Student: The lone phenylalanine in this site catches my eye, on a helix beside a loop rich in cysteine, glycine and alanine. The target is a bacterial (2Fe-2S)-binding protein.

Target sequence: MPTVKLLPQNIEVQLPSGSSLTELEFELHGQESIPFGCRAGACGACVIEVLEGRDQLGKRSTGESAFLDTLGYAGDAFRLACQCRVNGAVAIRVAAPHT

Starting minibinder, 89 residues: PSPFRRHIARVYRESREDAVMAVREFRKIARKSVKTARKLEEYAEAVAEERPEALREVRELFRRDLERVPMSPEIRRHFERALRVLEAN

The two are predicted to dock like this:
């Protein structure tokens, strides 16, 4: 089973392959996890930085990329967690606020 | 339309998620970021086009922000323009 490591807390959660990262909320009861909002990719509450295993989270669509750019998150390391499905080991953290 | 606007329209067209929830979270970011606030008008246009049934609640959220939340003049201008879009529909 894929392991999702949450940093800096160093919390590890095992999820079945193909699981949405929104499942972390249920596994951790919301504590020390990713803040989720609309879960549809239209709000920006769930931005994460992928430290390892970027290729294990599914493809980042052009729309997701444009939305992240609007929020100030440029480059390949950032994802909307609600749009990710985990297929292998990853290490992630909640993205720092951007101006 | 811009890639941003197309993305928001597609999400609202295809998603069963609450449009009010999404706007609630997006405007919190926009209240603190001019870069994000510049996209409020396009966001509002997509909501009005794809989810007109949500317009009453979304207008109220924007009105409350303009009435109650301190904003820089530039951010306030973007909120006002977005509200005009919401009210025109």
């Amino acid at each position: 089973m894929p392991t999702v490591k949450l940093l800096p807390q160093n919390i590890e959660v095992q999820l079945p392959s193909g699981s949405s990262l929104t499942e972390l909320e249920f596994e951790l009861h919301g504590q020390e996890s990713i803040p989720f909002g609309c879960r549809a990719g239209a709000c920006g509450a769930c931005v994460i930085e992928v430290l390892e295993g970027r290729d294990q989270l599914g493809k980042r669509s052009t729309g997701e990329s444009a939305f992240l750019d609007t929020l100030g998150y440029a480059g390949d390391a950032f994802r909307l967690a609600c749009q990710c499905r985990v297929n292998g080991a990853v290490a992630i953290r909640v993205a720092a606020p951007h101006t | 339309p811009s890639p941003f606007r197309r993305h928001i329209a597609r999400v609202y067209r295809e998603s069963r998620e609450d449009a009010v929830m999404a706007v609630r979270e997006f405007r919190k970011i926009a209240r603190k970021s001019v870069k994000t606030a510049r996209k409020l008008e396009e966001y509002a246009e997509a909501v009005a086009e794809e989810r007109p049934e949500a317009l009453r609640e979304v207008r109220e959220l924007f009105r409350r922000d303009l009435e109650r939340v301190p904003m820089s003049p530039e951010i306030r201008r973007h909120f006002e323009r977005a509200l005009r879009v919401l009210e025109a529909n």

Tutor: That is the target's Phe67, and the loop runs from Gly37 to Ala45. Nothing here is measured: all structures and effects on binding are model predictions.

Student: What does F26K do in the binder's second helix?

Tutor: It is computed to be strongly unfavorable. Phe26 rests against the target's Cys43, Phe67 and Leu71, whereas the lysine mutant has no reliable docking position. A charge probably suits this greasy patch poorly.

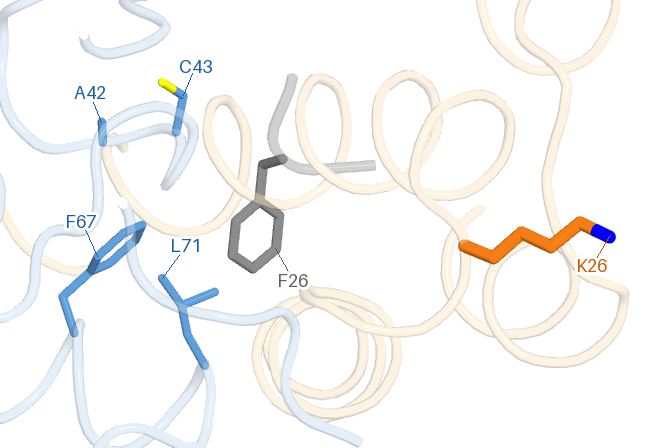
F26K laid onto the earlier pose, with the old side chain gray, the new one orange, and target Ala42, Cys43, Phe67 and Leu71 blue. In every panel, a dashed line is a polar contact in that particular model; the text follows the consensus of the predictions, so the two can differ.

Student: And F4V, in the first helix?

Tutor: It is expected to reduce affinity sharply. Phe4 lies against target Phe67 and Thr70, and with valine the pose becomes uncertain. The short branch may fail to span that surface.

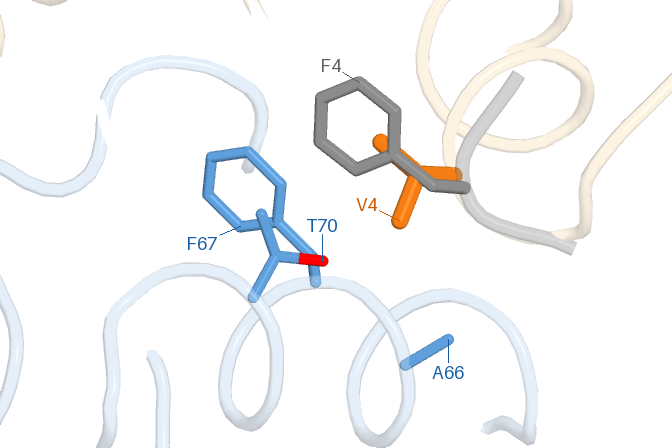
F4V beside target Ala66, Phe67 and Thr70.

Student: What about I8F+Y43I, in the first and third helices?

Tutor: The pair is computed to be very unfavorable. Ile8 touches target Ala42 and Phe67, while Tyr43 hydrogen-bonds to Ala42's backbone. The mutant cannot be placed confidently. Crowding or a missing hydroxyl could be responsible, but the two changes aren't separated.

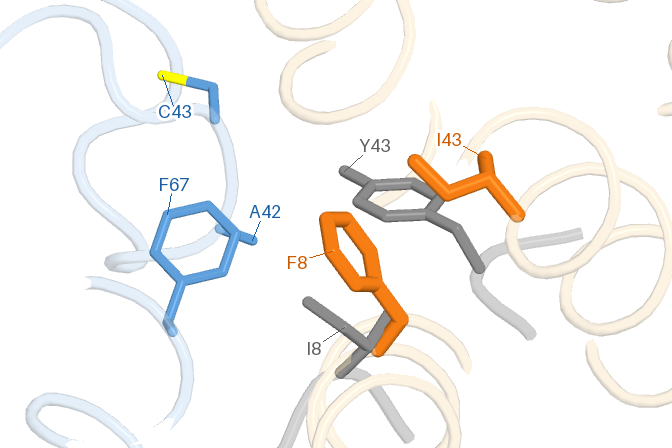
I8F+Y43I with target Ala42, Cys43 and Phe67.

Student: How does F4L fare?

Tutor: Expect it to reduce affinity. Leucine is hydrophobic, yet no dependable pose shows it replacing the ring against target Phe67 and Thr70. Shape may matter as well as greasiness.

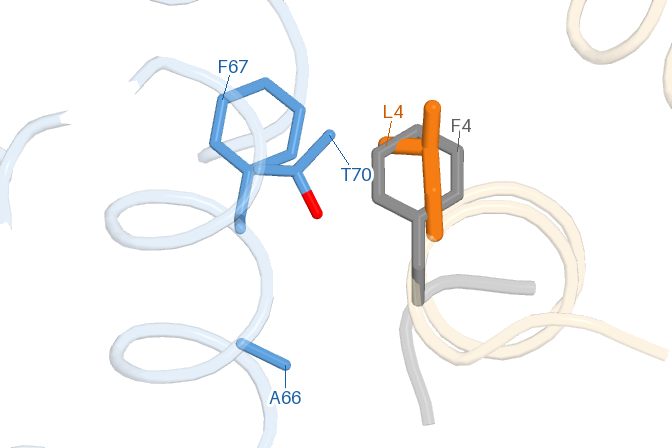
F4L near target Ala66, Phe67 and Thr70.

Student: And H7I, a turn along that helix?

Tutor: That is computed to be unfavorable. His7 contacts target Gly63 and Phe67 and hydrogen-bonds to the backbone of Gly41. Isoleucine's side chain cannot make that bond, which may explain the mutant's uncertain placement.

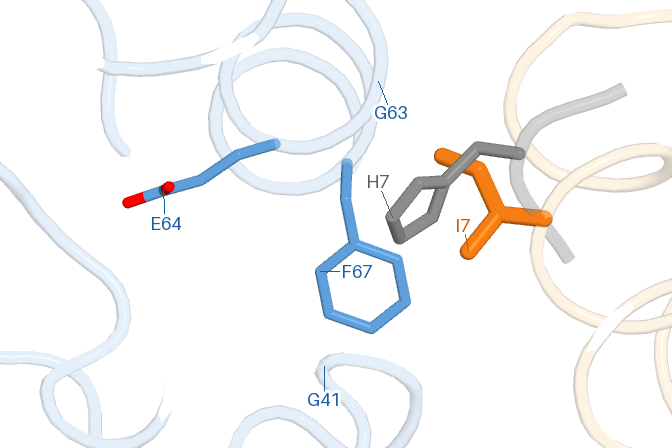
H7I among target Gly41, Gly63, Glu64 and Phe67.

Student: What happens with E17Y, in the binder's loop?

Tutor: Predicted affinity is essentially unchanged. Tyrosine keeps glutamate's contacts with target Cys38 and Ala40 and adds Arg39, with no evident benefit.

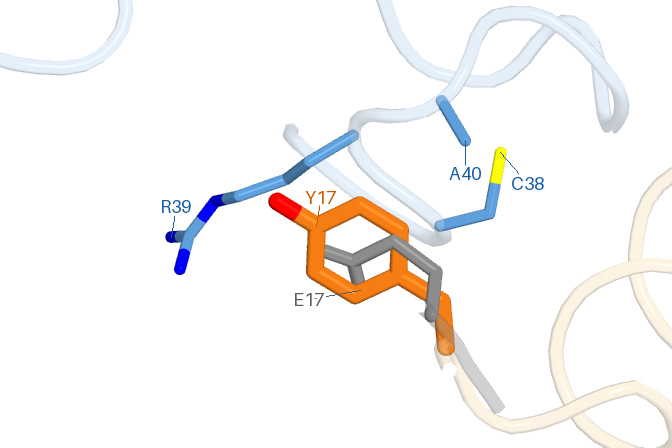
E17Y alongside target Cys38, Arg39 and Ala40.

Student: And P3W, early in the first helix?

Tutor: It is computed to be neutral. Proline only grazes target Ala66, while tryptophan leans on Gly63 and Ala66. However, the binder's His7 loses its hydrogen bond, perhaps cancelling the gain.

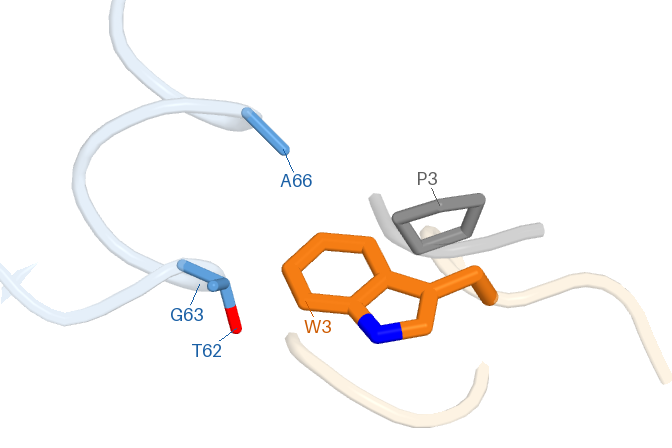
P3W with target Thr62, Gly63 and Ala66.

Student: What does S15T+K32R give?

Tutor: It is expected to enhance affinity, and replaces the starting design as the current lead. In the binder's loop, Ser15 hardly reaches target Ala40, but threonine, with its extra methyl, settles against it. Binder Met21 also gains target Gly37. Position 32, in the second helix, has no lasting contact either way. That suggests Thr15 contributes, though neither change is tested alone.

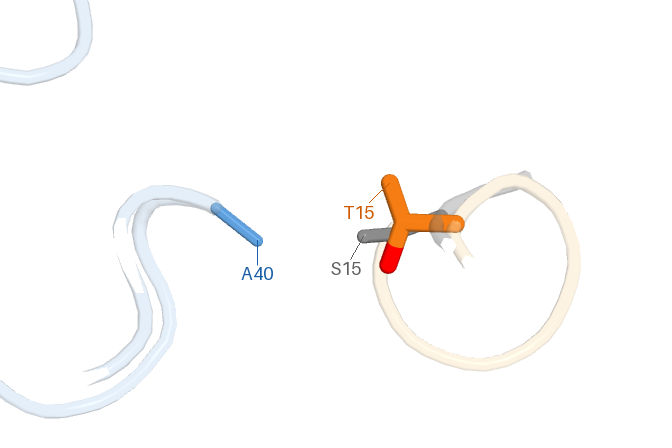
S15T next to target Ala40.

Student: How about F4Y+K35M on that lead?

Tutor: Together they are computed to be highly unfavorable. Phe4 meets target Phe67 and Thr70, and Lys35, in the third helix, makes a salt bridge and a backbone hydrogen bond with target Asp69. The mutant has no trustworthy pose. Burying a hydroxyl, removing the charge, or both might be costly.

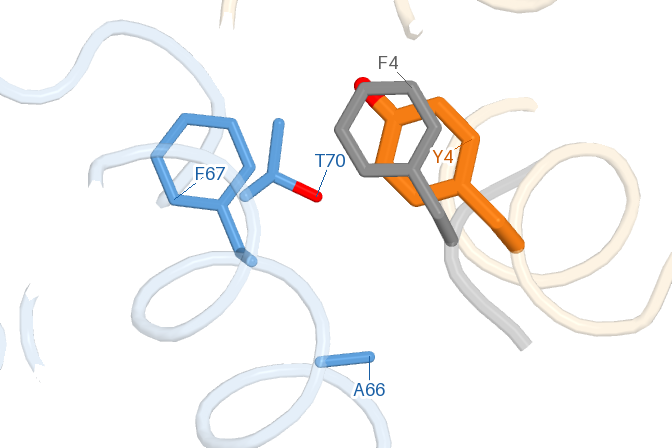
F4Y laid onto the earlier pose, by target Ala66, Phe67 and Thr70.

Student: And E17R+F26L?

Tutor: A large reduction in affinity is expected. Arg17 keeps target Ala40 but loses Cys38. In the current lead, Phe26 covers target Phe67, Thr70 and Leu71, whereas leucine reaches only Cys43. Binder Thr15 also loses Ala40, though Lys35 gains Thr70. Both mutants at position 26 point to a need for the ring, but arginine may share the blame here.

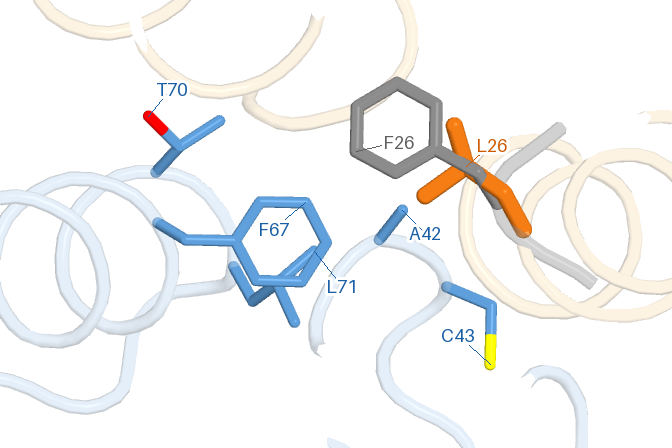
F26L amid target Ala42, Cys43, Phe67, Thr70 and Leu71.

Student: What does P3V do?

Tutor: This change is computed to be favorable and joins the current lead. Where proline just brushes target Ala66, valine sits against both Thr62 and Ala66. Unlike tryptophan, it leaves the binder's His7 hydrogen bond intact, so a compact side chain seems to fit better.

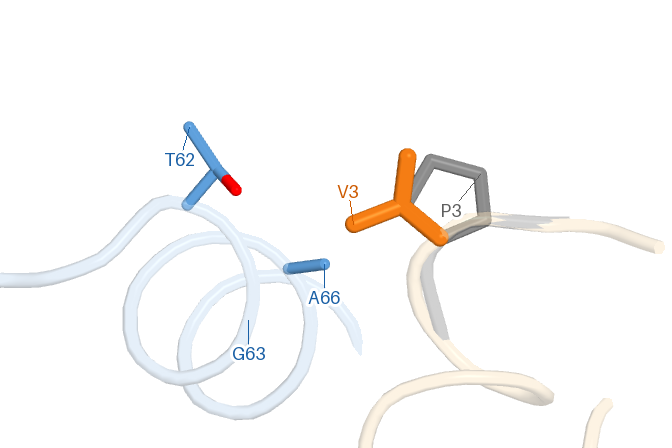
P3V facing target Thr62, Gly63 and Ala66.

Student: And T36S, in the third helix?

Tutor: It is expected to reduce affinity. Threonine and serine both hydrogen-bond to the backbone of target Thr70, so the contacts don't explain the difference.

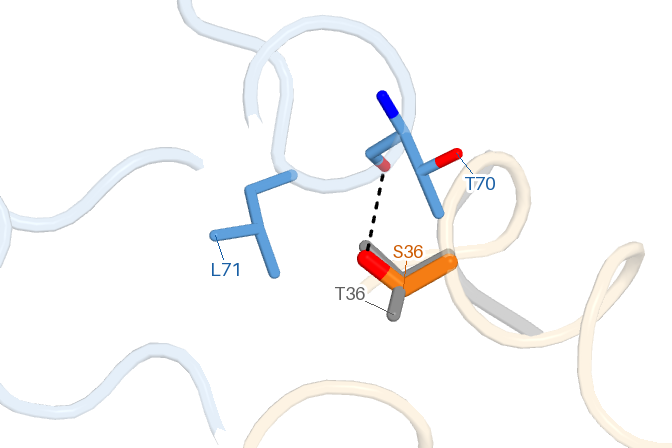
T36S near target Thr70 and Leu71.

Student: How does E17I turn out?

Tutor: Enhanced affinity is expected, and the current lead takes it on. Isoleucine touches target Cys38 and Ala40 just as glutamate does, while binder Ala22 loses contact with Cys38 and Ala42. The gain plausibly comes from matching a nonpolar patch with a compact nonpolar side chain, since the larger tyrosine brings no predicted benefit.

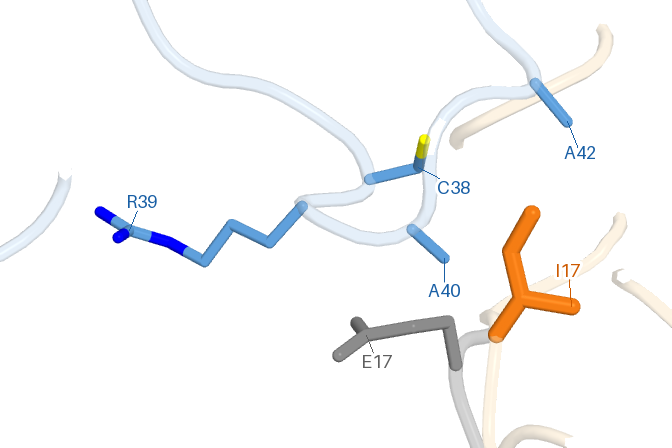
E17I beside target Cys38, Arg39, Ala40 and Ala42.

Student: What about Y43F?

Tutor: It is computed to be unfavorable. Without the hydroxyl, the hydrogen bond to target Ala42's backbone disappears and the ring scarcely meets that residue. The hydroxyl probably anchors the ring to the loop.

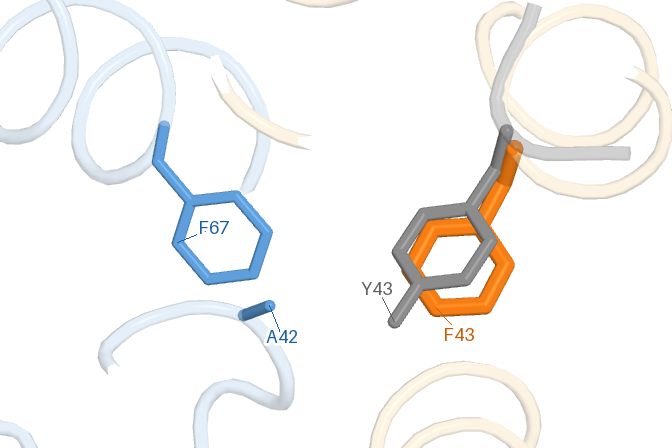
Y43F with target Ala42 and Phe67.

Student: And I8M+V11I, both in the first helix?

Tutor: This mutant is expected to have reduced affinity. Met8 retains target Ala42 and Phe67, Ile11 adds Gly41 to valine's Ala40 and Ala42, and binder Ala22 regains Ala42. Those contacts don't account for the loss, and neither change can be singled out.

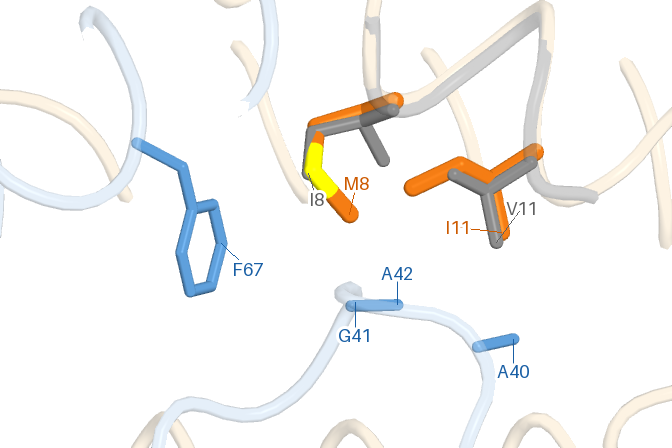
I8M+V11I by target Ala40, Gly41, Ala42 and Phe67.

Student: What does E60A do in the fourth helix?

Tutor: Its computed effect is negligible, so the current lead keeps glutamate. Neither side chain steadily engages the target, although binder Glu25 picks up target Ala45.

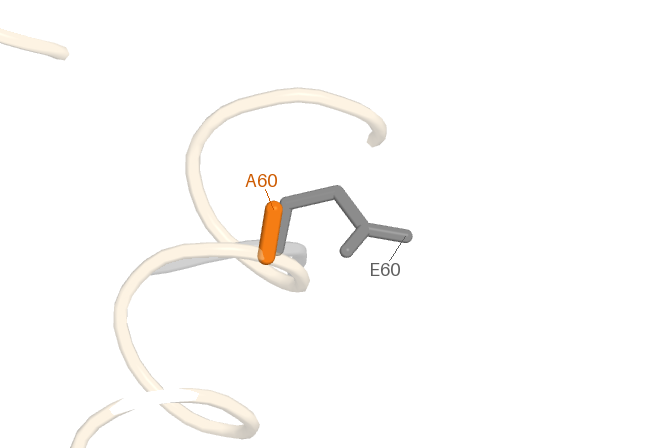
E60A, with no target residue close enough to draw.

Student: And F4I+V11L?

Tutor: They are computed to be strongly unfavorable. Ile4 keeps target Phe67 but trades Thr70 for Ala66, and Leu11 keeps Ala42 but trades Ala40 for Gly41. Binder Val3 loses Ala66, and His7 loses both Phe67 and its bond to Gly41. The first helix appears to sit differently, through either change or both.

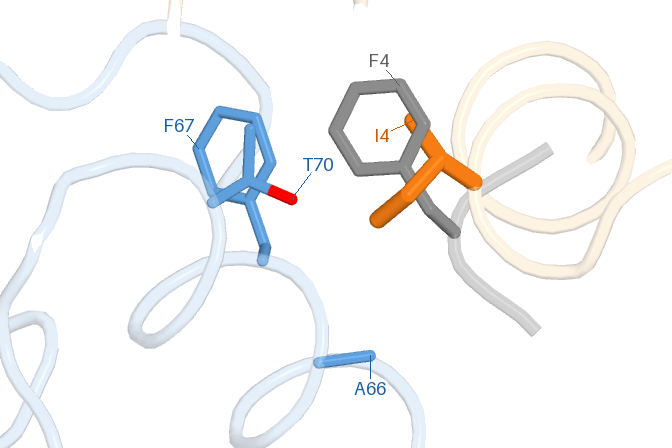
F4I against target Ala66, Phe67 and Thr70.

Student: Which design is best overall?

Tutor: The one carrying P3V+S15T+E17I+K32R. It is computed to be far more favorable than the start, with a confidently predicted interface.

Final sequence: PSVFRRHIARVYRETRIDAVMAVREFRKIARRSVKTARKLEEYAEAVAEERPEALREVRELFRRDLERVPMSPEIRRHFERALRVLEAN

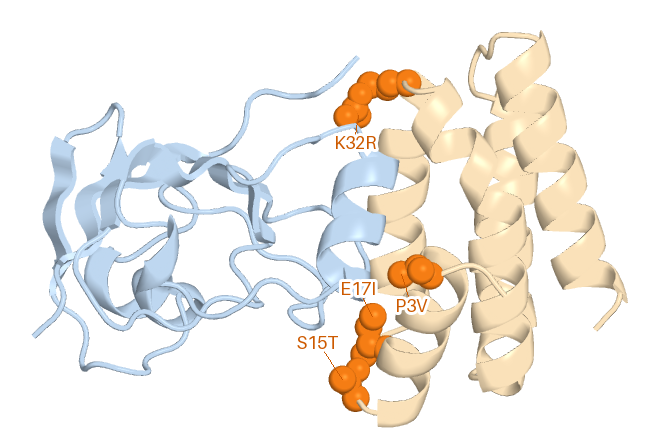
The final complex, with the target pale blue, the binder pale orange and the changed side chains as orange spheres.

Student: So what does this target want from a binder?

Tutor: The predictions favor phenylalanines at binder positions 4 and 26, against target Phe67 and Thr70, with Ile8 and Val11 retained over Ala42. Around that core they favor hydrogen bonds to the target's backbone: His7 to Gly41, Tyr43 to Ala42 and Thr36 to Thr70. Lys35 pairs with target Asp69, though its own contribution isn't isolated. At the edges, they favor compact branched residues: Val3, Ile17 and probably Thr15.

They argue against replacing either phenylalanine, removing those hydrogen-bonding groups, or adding bulk simply to touch more of the target.